Minibinder variants against a bacterial DsrE/DsrF-like family protein

The target is a DsrE/DsrF-like family protein from bacteria.

Target sequence: MKILSIVETAYRATLEEQDDTILWLNHVLKNAGADISLLLCGSAVNYAARGQDATGLAFGARRQVHPPALDKDLDKMIGVGVTVYAVTEDMHDCGLAQDDVIGGLTLLARAEIPALFDRFDQVWHW

Starting binder sequence: QKVYYFDYSDPEDVKEFLKALKENKIDFAKSLDAIMAILARNKKYKSKYIKLYRELKSKGLSDKEIAEELIKEILN

Predicted structure:
């Protein structure tokens, strides 16, 4: 059974609490035998931006010491056979050029999404 | 084609996630950490099923046996 897992959740504002869990959970499930692919859309395409571990922020005494490395998590998932789609229009809307994101993504025009859904038995929206 | 919308804070979506694991024949032993991560983030399930997990672990049950018992208790 083929699963498309849609990640479109950057509305949560913190990268390390919610979105790290969703990516990690899909990685665990892939290793548990799920036939899972990811679709990054909306502002979630930012997770593929290179060098996210360099964005530690300091706001007075609220420095984040170990920011999430979501681009490295995505690299690991691609390495174990997860297909990761990213919507090109959403990358543009987020100011991401192709050189700004990790390699190994499968780039997808927004208009191709309906045909993508038809290739899967289940769609999981997070 | 079946579409799921998963919100960890909604107990019914947690049940639907567990049903989806069963439907996809996902290995419950290897999924135990993912199951516990979701339960730990759900206010309804957190106290009860973390306690049940600890009890079953202390009895020497395998990860497979623990995952099966948790899924049974939550879906029933």
């Amino acid at each position: 059974m083929k699963i498309l897992s849609i990640v479109e959740t950057a509305y949560r504002a913190t990268l390390e609490e919610q979105d790290d869990t969703i990516l990690w959970l899909n990685h665990v499930l892939k290793n548990a035998g799920a036939d899972i692919s990811l679709l990054l859309c909306g502002s979630a395409v930012n997770y593929a931006a290179r060098g996210q571990d360099a964005t530690g922020l300091a706001f007075g005494a609220r420095r984040q010491v170990h920011p999430p490395a979501l681009d490295k998590d995505l690299d690991k998932m691609i390495g174990v056979g997860v297909t990761v789609y990213a919507v090109t229009e959403d990358m543009h809307d987020c100011g991401l050029a192709q050189d700004d994101v990790i390699g190994g993504l499968t780039l997808l025009a927004r208009a191709e999404i309906p045909a993508l859904f038809d290739r899967f038995d289940q769609v999981w929206h997070w | 084609q079946k579409v799921y919308y998963f919100d960890y804070s909604d107990p019914e979506d947690v049940k639907e996630f567990l049903k989806a694991l069963k439907e996809n024949k996902i290995d419950f032993a290897k999924s135990l950490d993912a199951i516990m991560a979701i339960l730990a983030r759900n206010k309804k399930y957190k106290s009860k099923y973390i306690k049940l997990y600890r009890e079953l672990k202390s009895k020497g049950l395998s990860d497979k046996e623990i995952a099966e018992e948790l899924i049974k208790e939550i879906l029933n």

All structures and outcomes here are predictions from a structural model, unverified by experiment.

Binder substitutions A20Y and N24W enlarge two residues: A20 in helix 1 rests on target W124, and N24 in the following loop touches target M1 and I3 and hydrogen-bonds to Q122. Predicted affinity is lower than for the starting sequence, which remains the parent. The model cannot place the variant reliably; two added rings may crowd this patch.

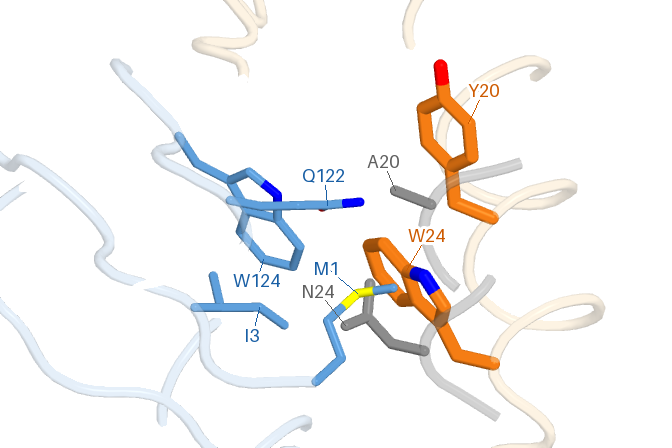
A20Y and N24W near target M1, I3, Q122 and W124, with old side chains gray, new ones orange and target residues blue. Here and below, any dashes link polar atoms that lie close in one sampled model; the discussion ignores those that don't recur across predictions.

Q1K changes the binder's N-terminal residue, which hydrogen-bonds to the backbone of target F117 and F120, and Y5H changes a strand residue lying against target H125. The pair makes predicted binding stronger and enters the parent sequence. K1 and H5 keep the same partners, so the contacts do not explain the gain.

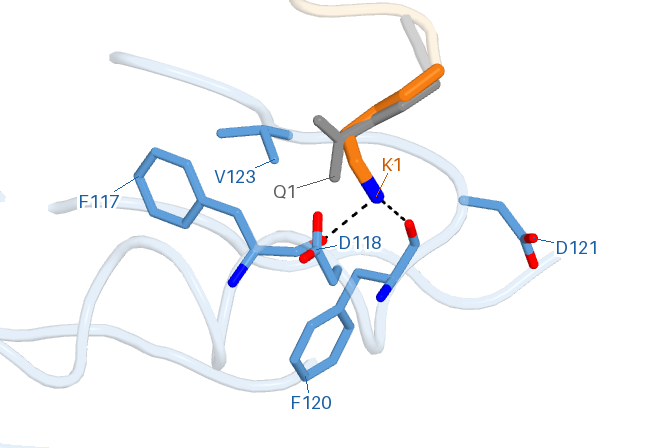
Q1K beside target F117, D118, F120 and D121.

L21W replaces a helix 1 leucine touching target L29, and K30V a helix 2 lysine touching target A32. This greatly weakens modelled binding. No dependable pose emerges. The tryptophan may be too large, or the β-branched valine may suit the helix poorly.

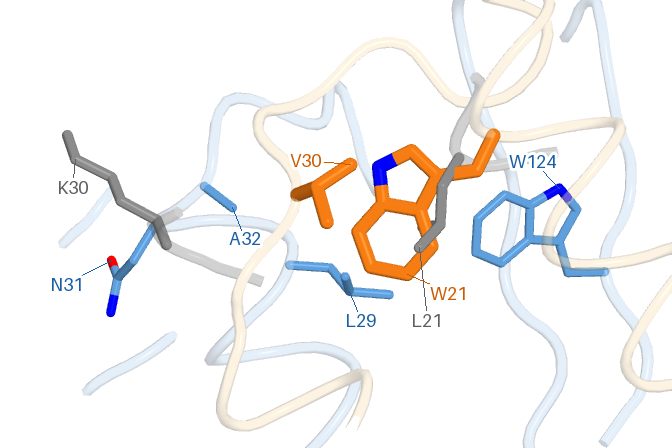
L21W and K30V laid onto the parent's pose, near target L29, N31, A32 and W124.

Y4M removes a strand tyrosine lying over target Q122 and W124, while Y8W enlarges a loop residue touching target I22. Computed affinity is lower than the parent's. M4 retains its partners and its backbone bonds to target V123 and H125, W8 meets target W126, and binder A34 loses target V28. Methionine may cover the surface less well than a flat ring, though W8 could also be responsible.

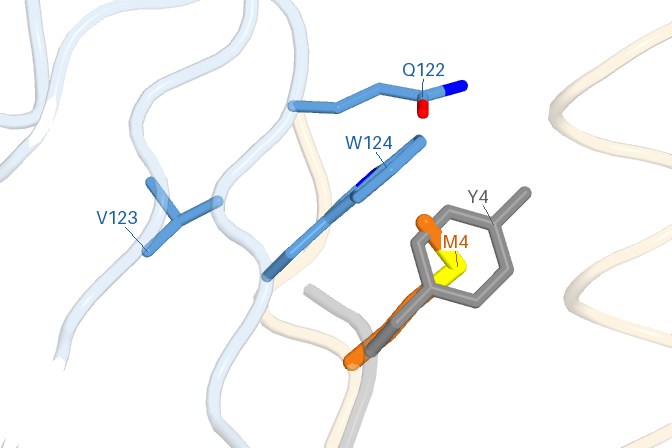
Y4M against target Q122, V123 and W124.

K1R replaces the lysine bonded to the backbone of target F117 and F120, and A20S adds a hydroxyl next to target W124. These make predicted binding weaker. The binding geometry is uncertain, so a penalty for placing serine beside an aromatic ring is only one possibility.

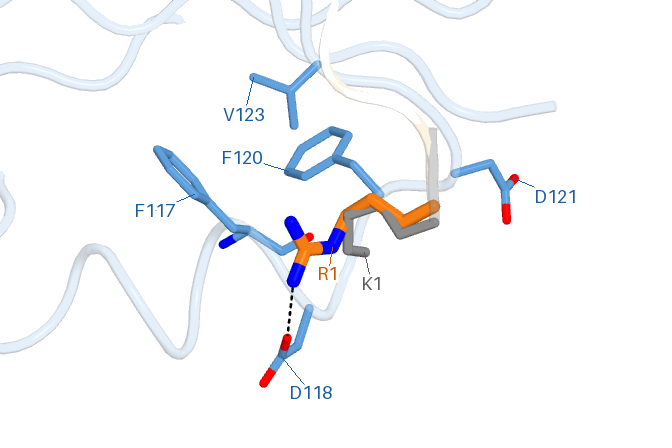
K1R near target F117, D118, F120 and D121.

K1R is now paired with K30A, which shortens the side chain resting on target A32. The combination weakens computed binding. R1 trades the bonds to the target backbone for packing against F117 and D121 and a salt bridge to D118. A30 still reaches target A32, but binder A34 loses target V28. The new charge pair apparently does not repay these changes.

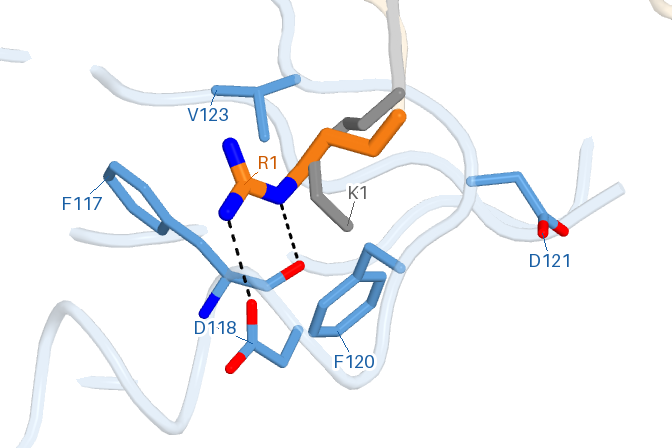
K1R with target F117, D118, D121 and V123.

Y4W enlarges the ring over target Q122 and W124, and F17Y adds a hydroxyl to the helix 1 ring touching target L29 and W126. Predicted affinity is far lower than the parent's. The model finds no convincing complex. Excess bulk on the strand or a polar group in a hydrophobic contact could each account for this.

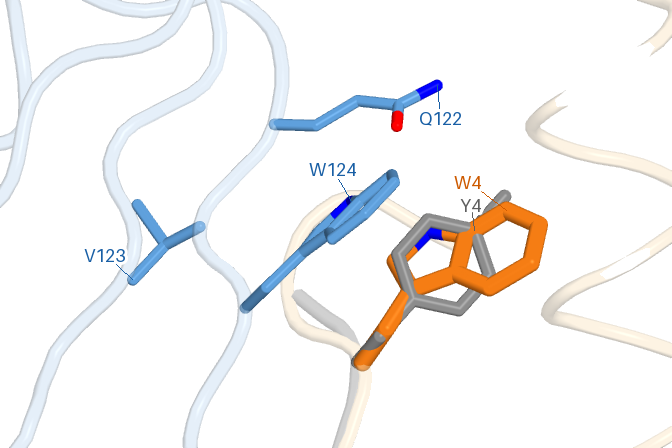
Y4W beside target Q122, V123 and W124.

K1R comes with F6Y, at a strand position that packs against target W124 and W126. The pair makes modelled binding weaker. Y6 keeps those contacts; R1 bonds to target F117 and pairs with D118 but loses F120, and binder A34 again loses target V28. All three K1R variants fall behind, which casts suspicion on arginine without isolating it.

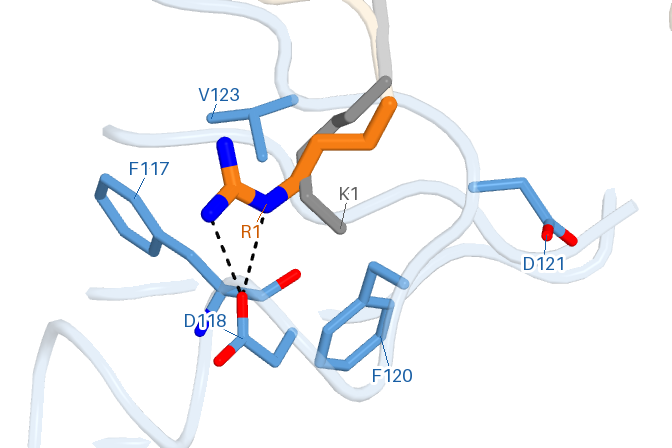
K1R among target F117, D118, F120 and D121.

K2R alters a strand residue whose backbone bonds to target V123, and D33P replaces a helix 2 aspartate against target W24. This strengthens predicted binding, and both substitutions join the parent sequence. R2 adds a backbone bond to target D121, P33 stays on target W24, and binder K1 gains packing against target F117. Fuller strand pairing may help, and proline's nonpolar ring may suit tryptophan better than a carboxylate does.

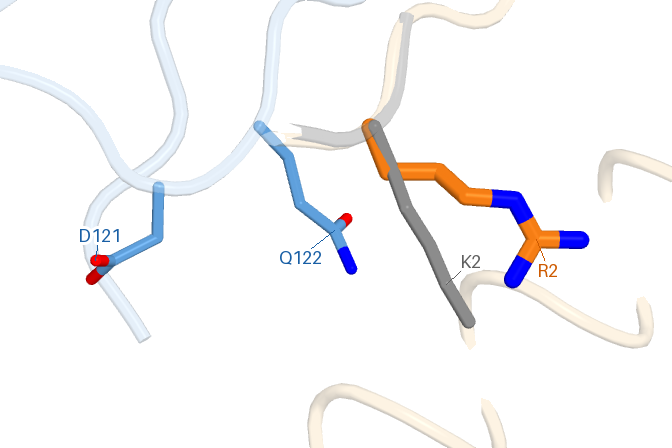
K2R next to target D121 and Q122.

Y4F removes the hydroxyl from the ring over target Q122 and W124, while K30F replaces the lysine on target A32. Expected affinity is far lower than that of the new parent. Without a trustworthy pose, the cause is unclear; either the missing hydroxyl or the added ring could matter.

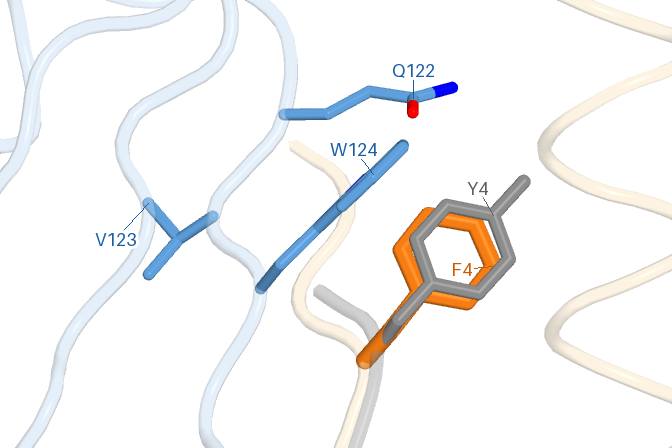
Y4F near target Q122, V123 and W124.

Y4I and K30R change the same two positions. They make computed binding weaker. I4 keeps its backbone bonds and target W124 but no longer touches Q122, and binder R2 loses its bond to target D121. R30 adds a hydrogen bond to the backbone of target N31, seemingly too little to offset the losses along the strand.

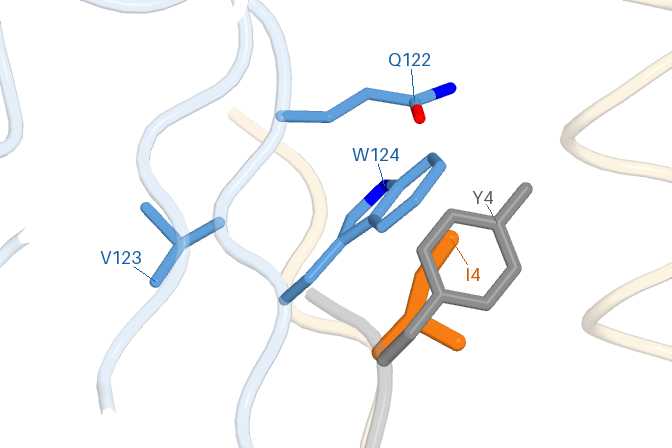
Y4I with target Q122, V123 and W124.

K1N replaces the lysine bonded to target F117 and F120, and R2K reverts the residue paired with target D121 and V123. Predicted binding is essentially unchanged, and the parent stays. All those hydrogen bonds survive, N1 packs against target D121 instead of F117, and binder F17 gains target W124. This suggests that position 1 needs no positive charge and that position 2 works mainly through its backbone.

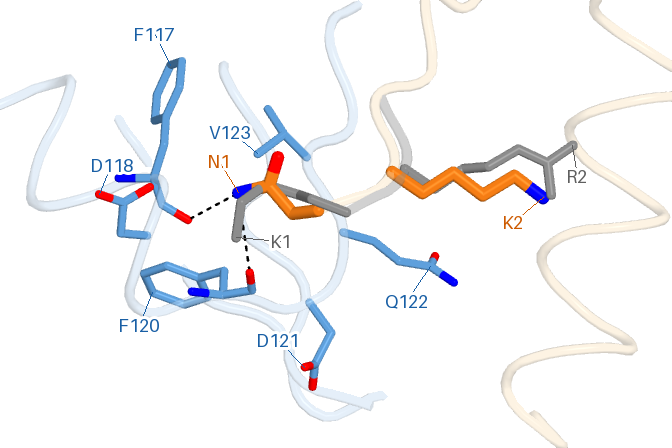
K1N and R2K near target F117, F120, D121 and V123.

V3Q replaces the strand valine on target V123, and A34N the binder's helix 2 alanine against target L25 and V28. Modelled affinity is far lower than the parent's. The variant has no well-defined placement, plausibly because both substitutions push larger, polar amides into hydrophobic contacts.

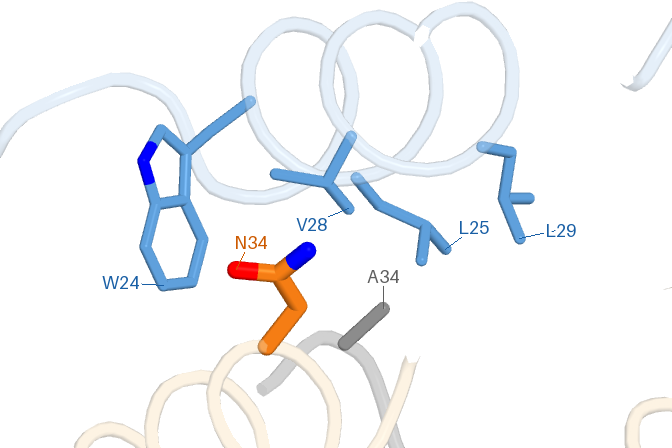
Binder A34N facing target W24, L25, V28 and L29.

K1L removes the amine from the residue bonded to target F117 and F120, and I26T changes a loop residue touching target A32 and A34. These make predicted binding weaker. L1 packs against target F117, Q122 and V123 without hydrogen bonds, and T26 loses target A32. Those losses probably outweigh new contacts from binder F17 to target W124 and binder A34 to target L29.

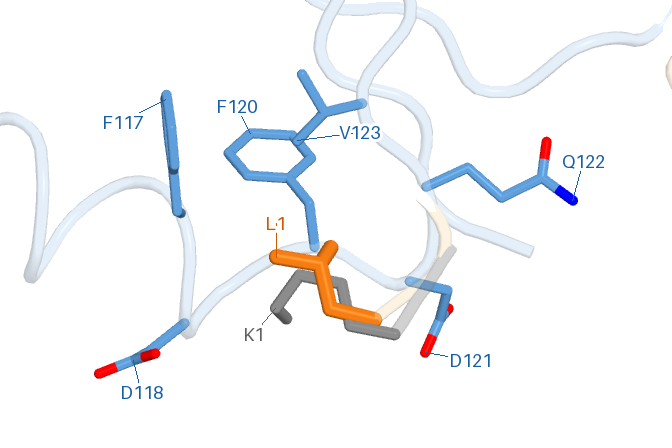
K1L beside target F117, F120, Q122 and V123.

V3R and A20W enlarge the small residues touching target V123 and W124, respectively. The pair greatly weakens computed binding. R3 stays on target V123, and W20 reaches target I3, L29, A34 and W124. However, hydrogen bonds disappear from binder K1 to target F117, R2 to target D121, and N24 to target Q122. The extra bulk may pry apart the neighbouring interface even while making contacts of its own.

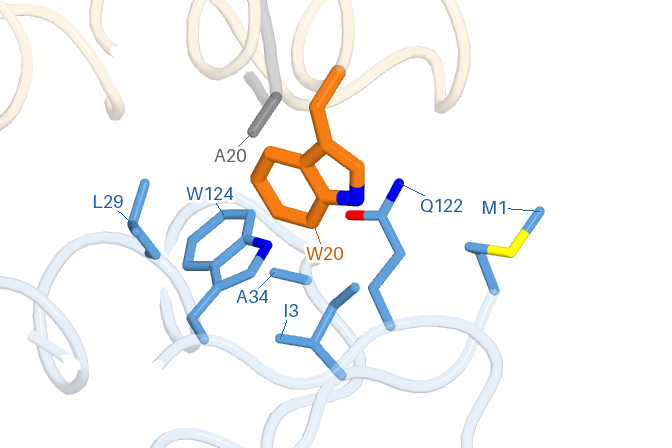
A20W among target I3, L29, A34, Q122 and W124.

K1S shortens the residue bonded to target F117 and F120, and S31A changes a helix 2 serine that only grazes target L29 and A32. Predicted affinity is higher, and both enter the parent sequence. S1 keeps the bond to target F117 and touches D121, while A31 remains marginal. Binder F17 gains target W124 as A20 leaves it, and binder A34 gains target L29. Alanine may stabilize the helix, but neither substitution is tested alone.

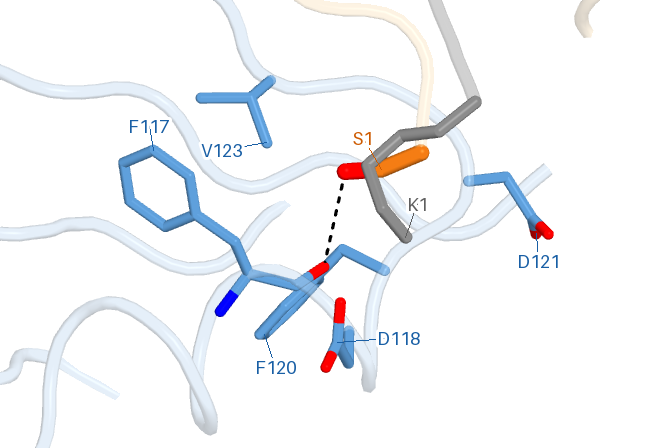
K1S near target F117, F120 and D121.

D27G changes a loop residue that both packs against and shares a backbone bond with target A32; P33R replaces the proline on target W24. They make modelled binding much weaker. G27 scarcely reaches target A32, although R33 retains target W24, binder F17 gains target L25, and A20 regains target W124. Flexible glycine may release a loop anchor, and losing proline may add to the cost.

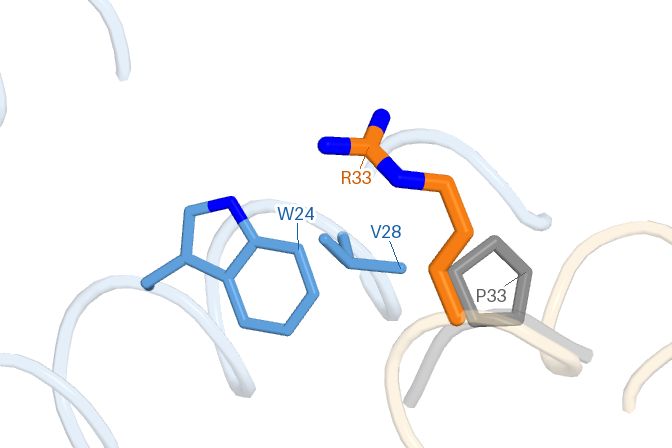
P33R beside target W24 and V28.

F17A removes the ring touching target L29, W124 and W126, and R41W replaces the helix 2 arginine hydrogen-bonded to target T21. This sharply weakens predicted binding. A17 makes no lasting target contact, while W41 leaves target T21 for I22, L25 and W126. That packing, even with binder A20 back on target W124, probably cannot compensate for a central cavity and a lost hydrogen bond.

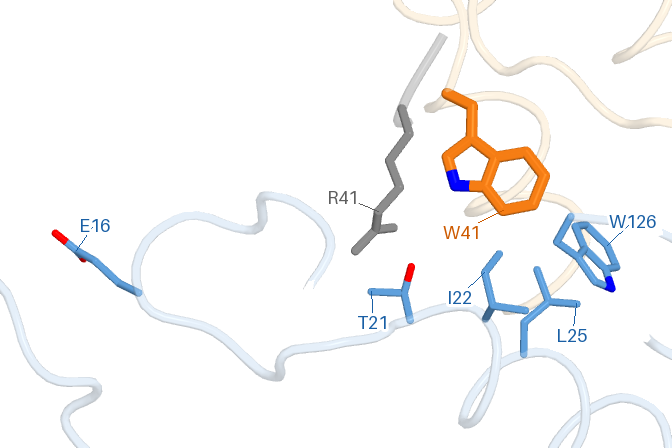
R41W near target T21, I22, L25 and W126.

F6I replaces the strand ring on target W124 and W126, and A20H enlarges an alanine whose backbone now bonds to target Q122. Computed affinity is far lower than the parent's. I6 keeps its partners, H20 bonds to target Q122, and binder V3 and Y8 gain packing. Yet binder R2 loses its bond to target D121, E23 its bond to target Q122, and N24 its contact with target I3. Histidine may displace its neighbours, and isoleucine may fit the tryptophans less well.

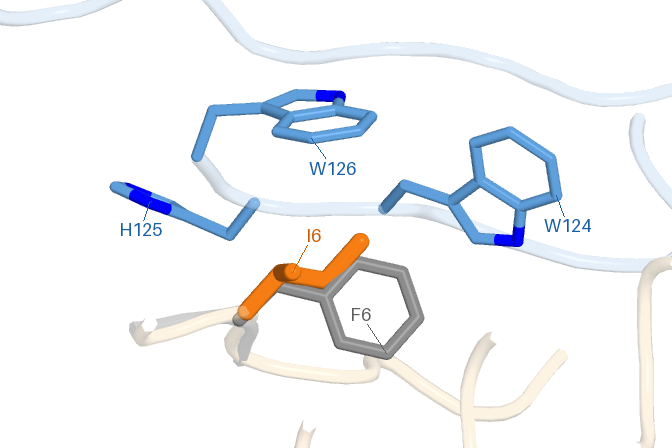
F6I against target W124, H125 and W126.

The best design is the K1S, S31A variant, which carries Q1S, K2R, Y5H, S31A and D33P relative to the start. Its predicted binding is far stronger than the starting binder's, and its interface is modelled with confidence.

Final binder sequence: SRVYHFDYSDPEDVKEFLKALKENKIDFAKALPAIMAILARNKKYKSKYIKLYRELKSKGLSDKEIAEELIKEILN

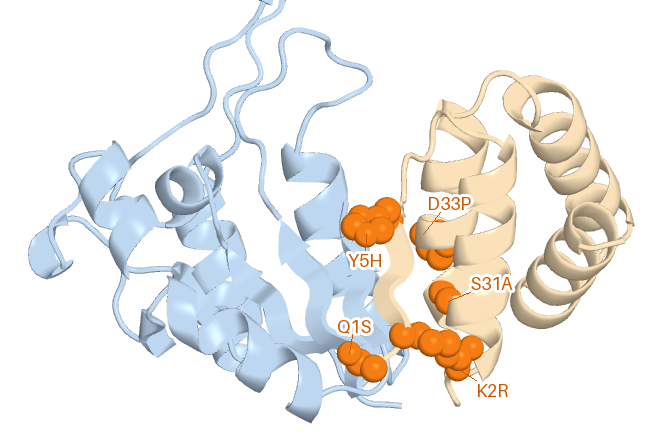
The final complex, with the target pale blue, the binder pale orange and side chains that differ from the start as orange spheres.

The predictions favor a binder strand whose positions 2, 4 and 6 pair through the backbone with target D121, V123 and H125. They favor valine at 3, tyrosine at 4, and phenylalanines at 6 and 17 against target W124 and W126. Position 1 does well with a polar residue that bonds to the backbone of target F117: serine, lysine or asparagine. Around this core, the best design retains hydrogen bonds from binder E23 and N24 to target Q122, D27 to target A32, and R41 to target T21. Along the target helix bearing W24, V28, L29 and A32, the preference is for nonpolar binder residues: L21, I26 and the compact P33 and A34.

The predictions disfavor replacing binder Y4 or F17, adding bulk at 20 or 21, putting larger polar residues at 3 or 34, and using glycine at 27 or arginine or leucine at 1. Because substitutions come in pairs, each preference is an inference. Across several variants, extra packing fails to improve predicted binding when bulky side chains disturb the existing hydrogen bonds.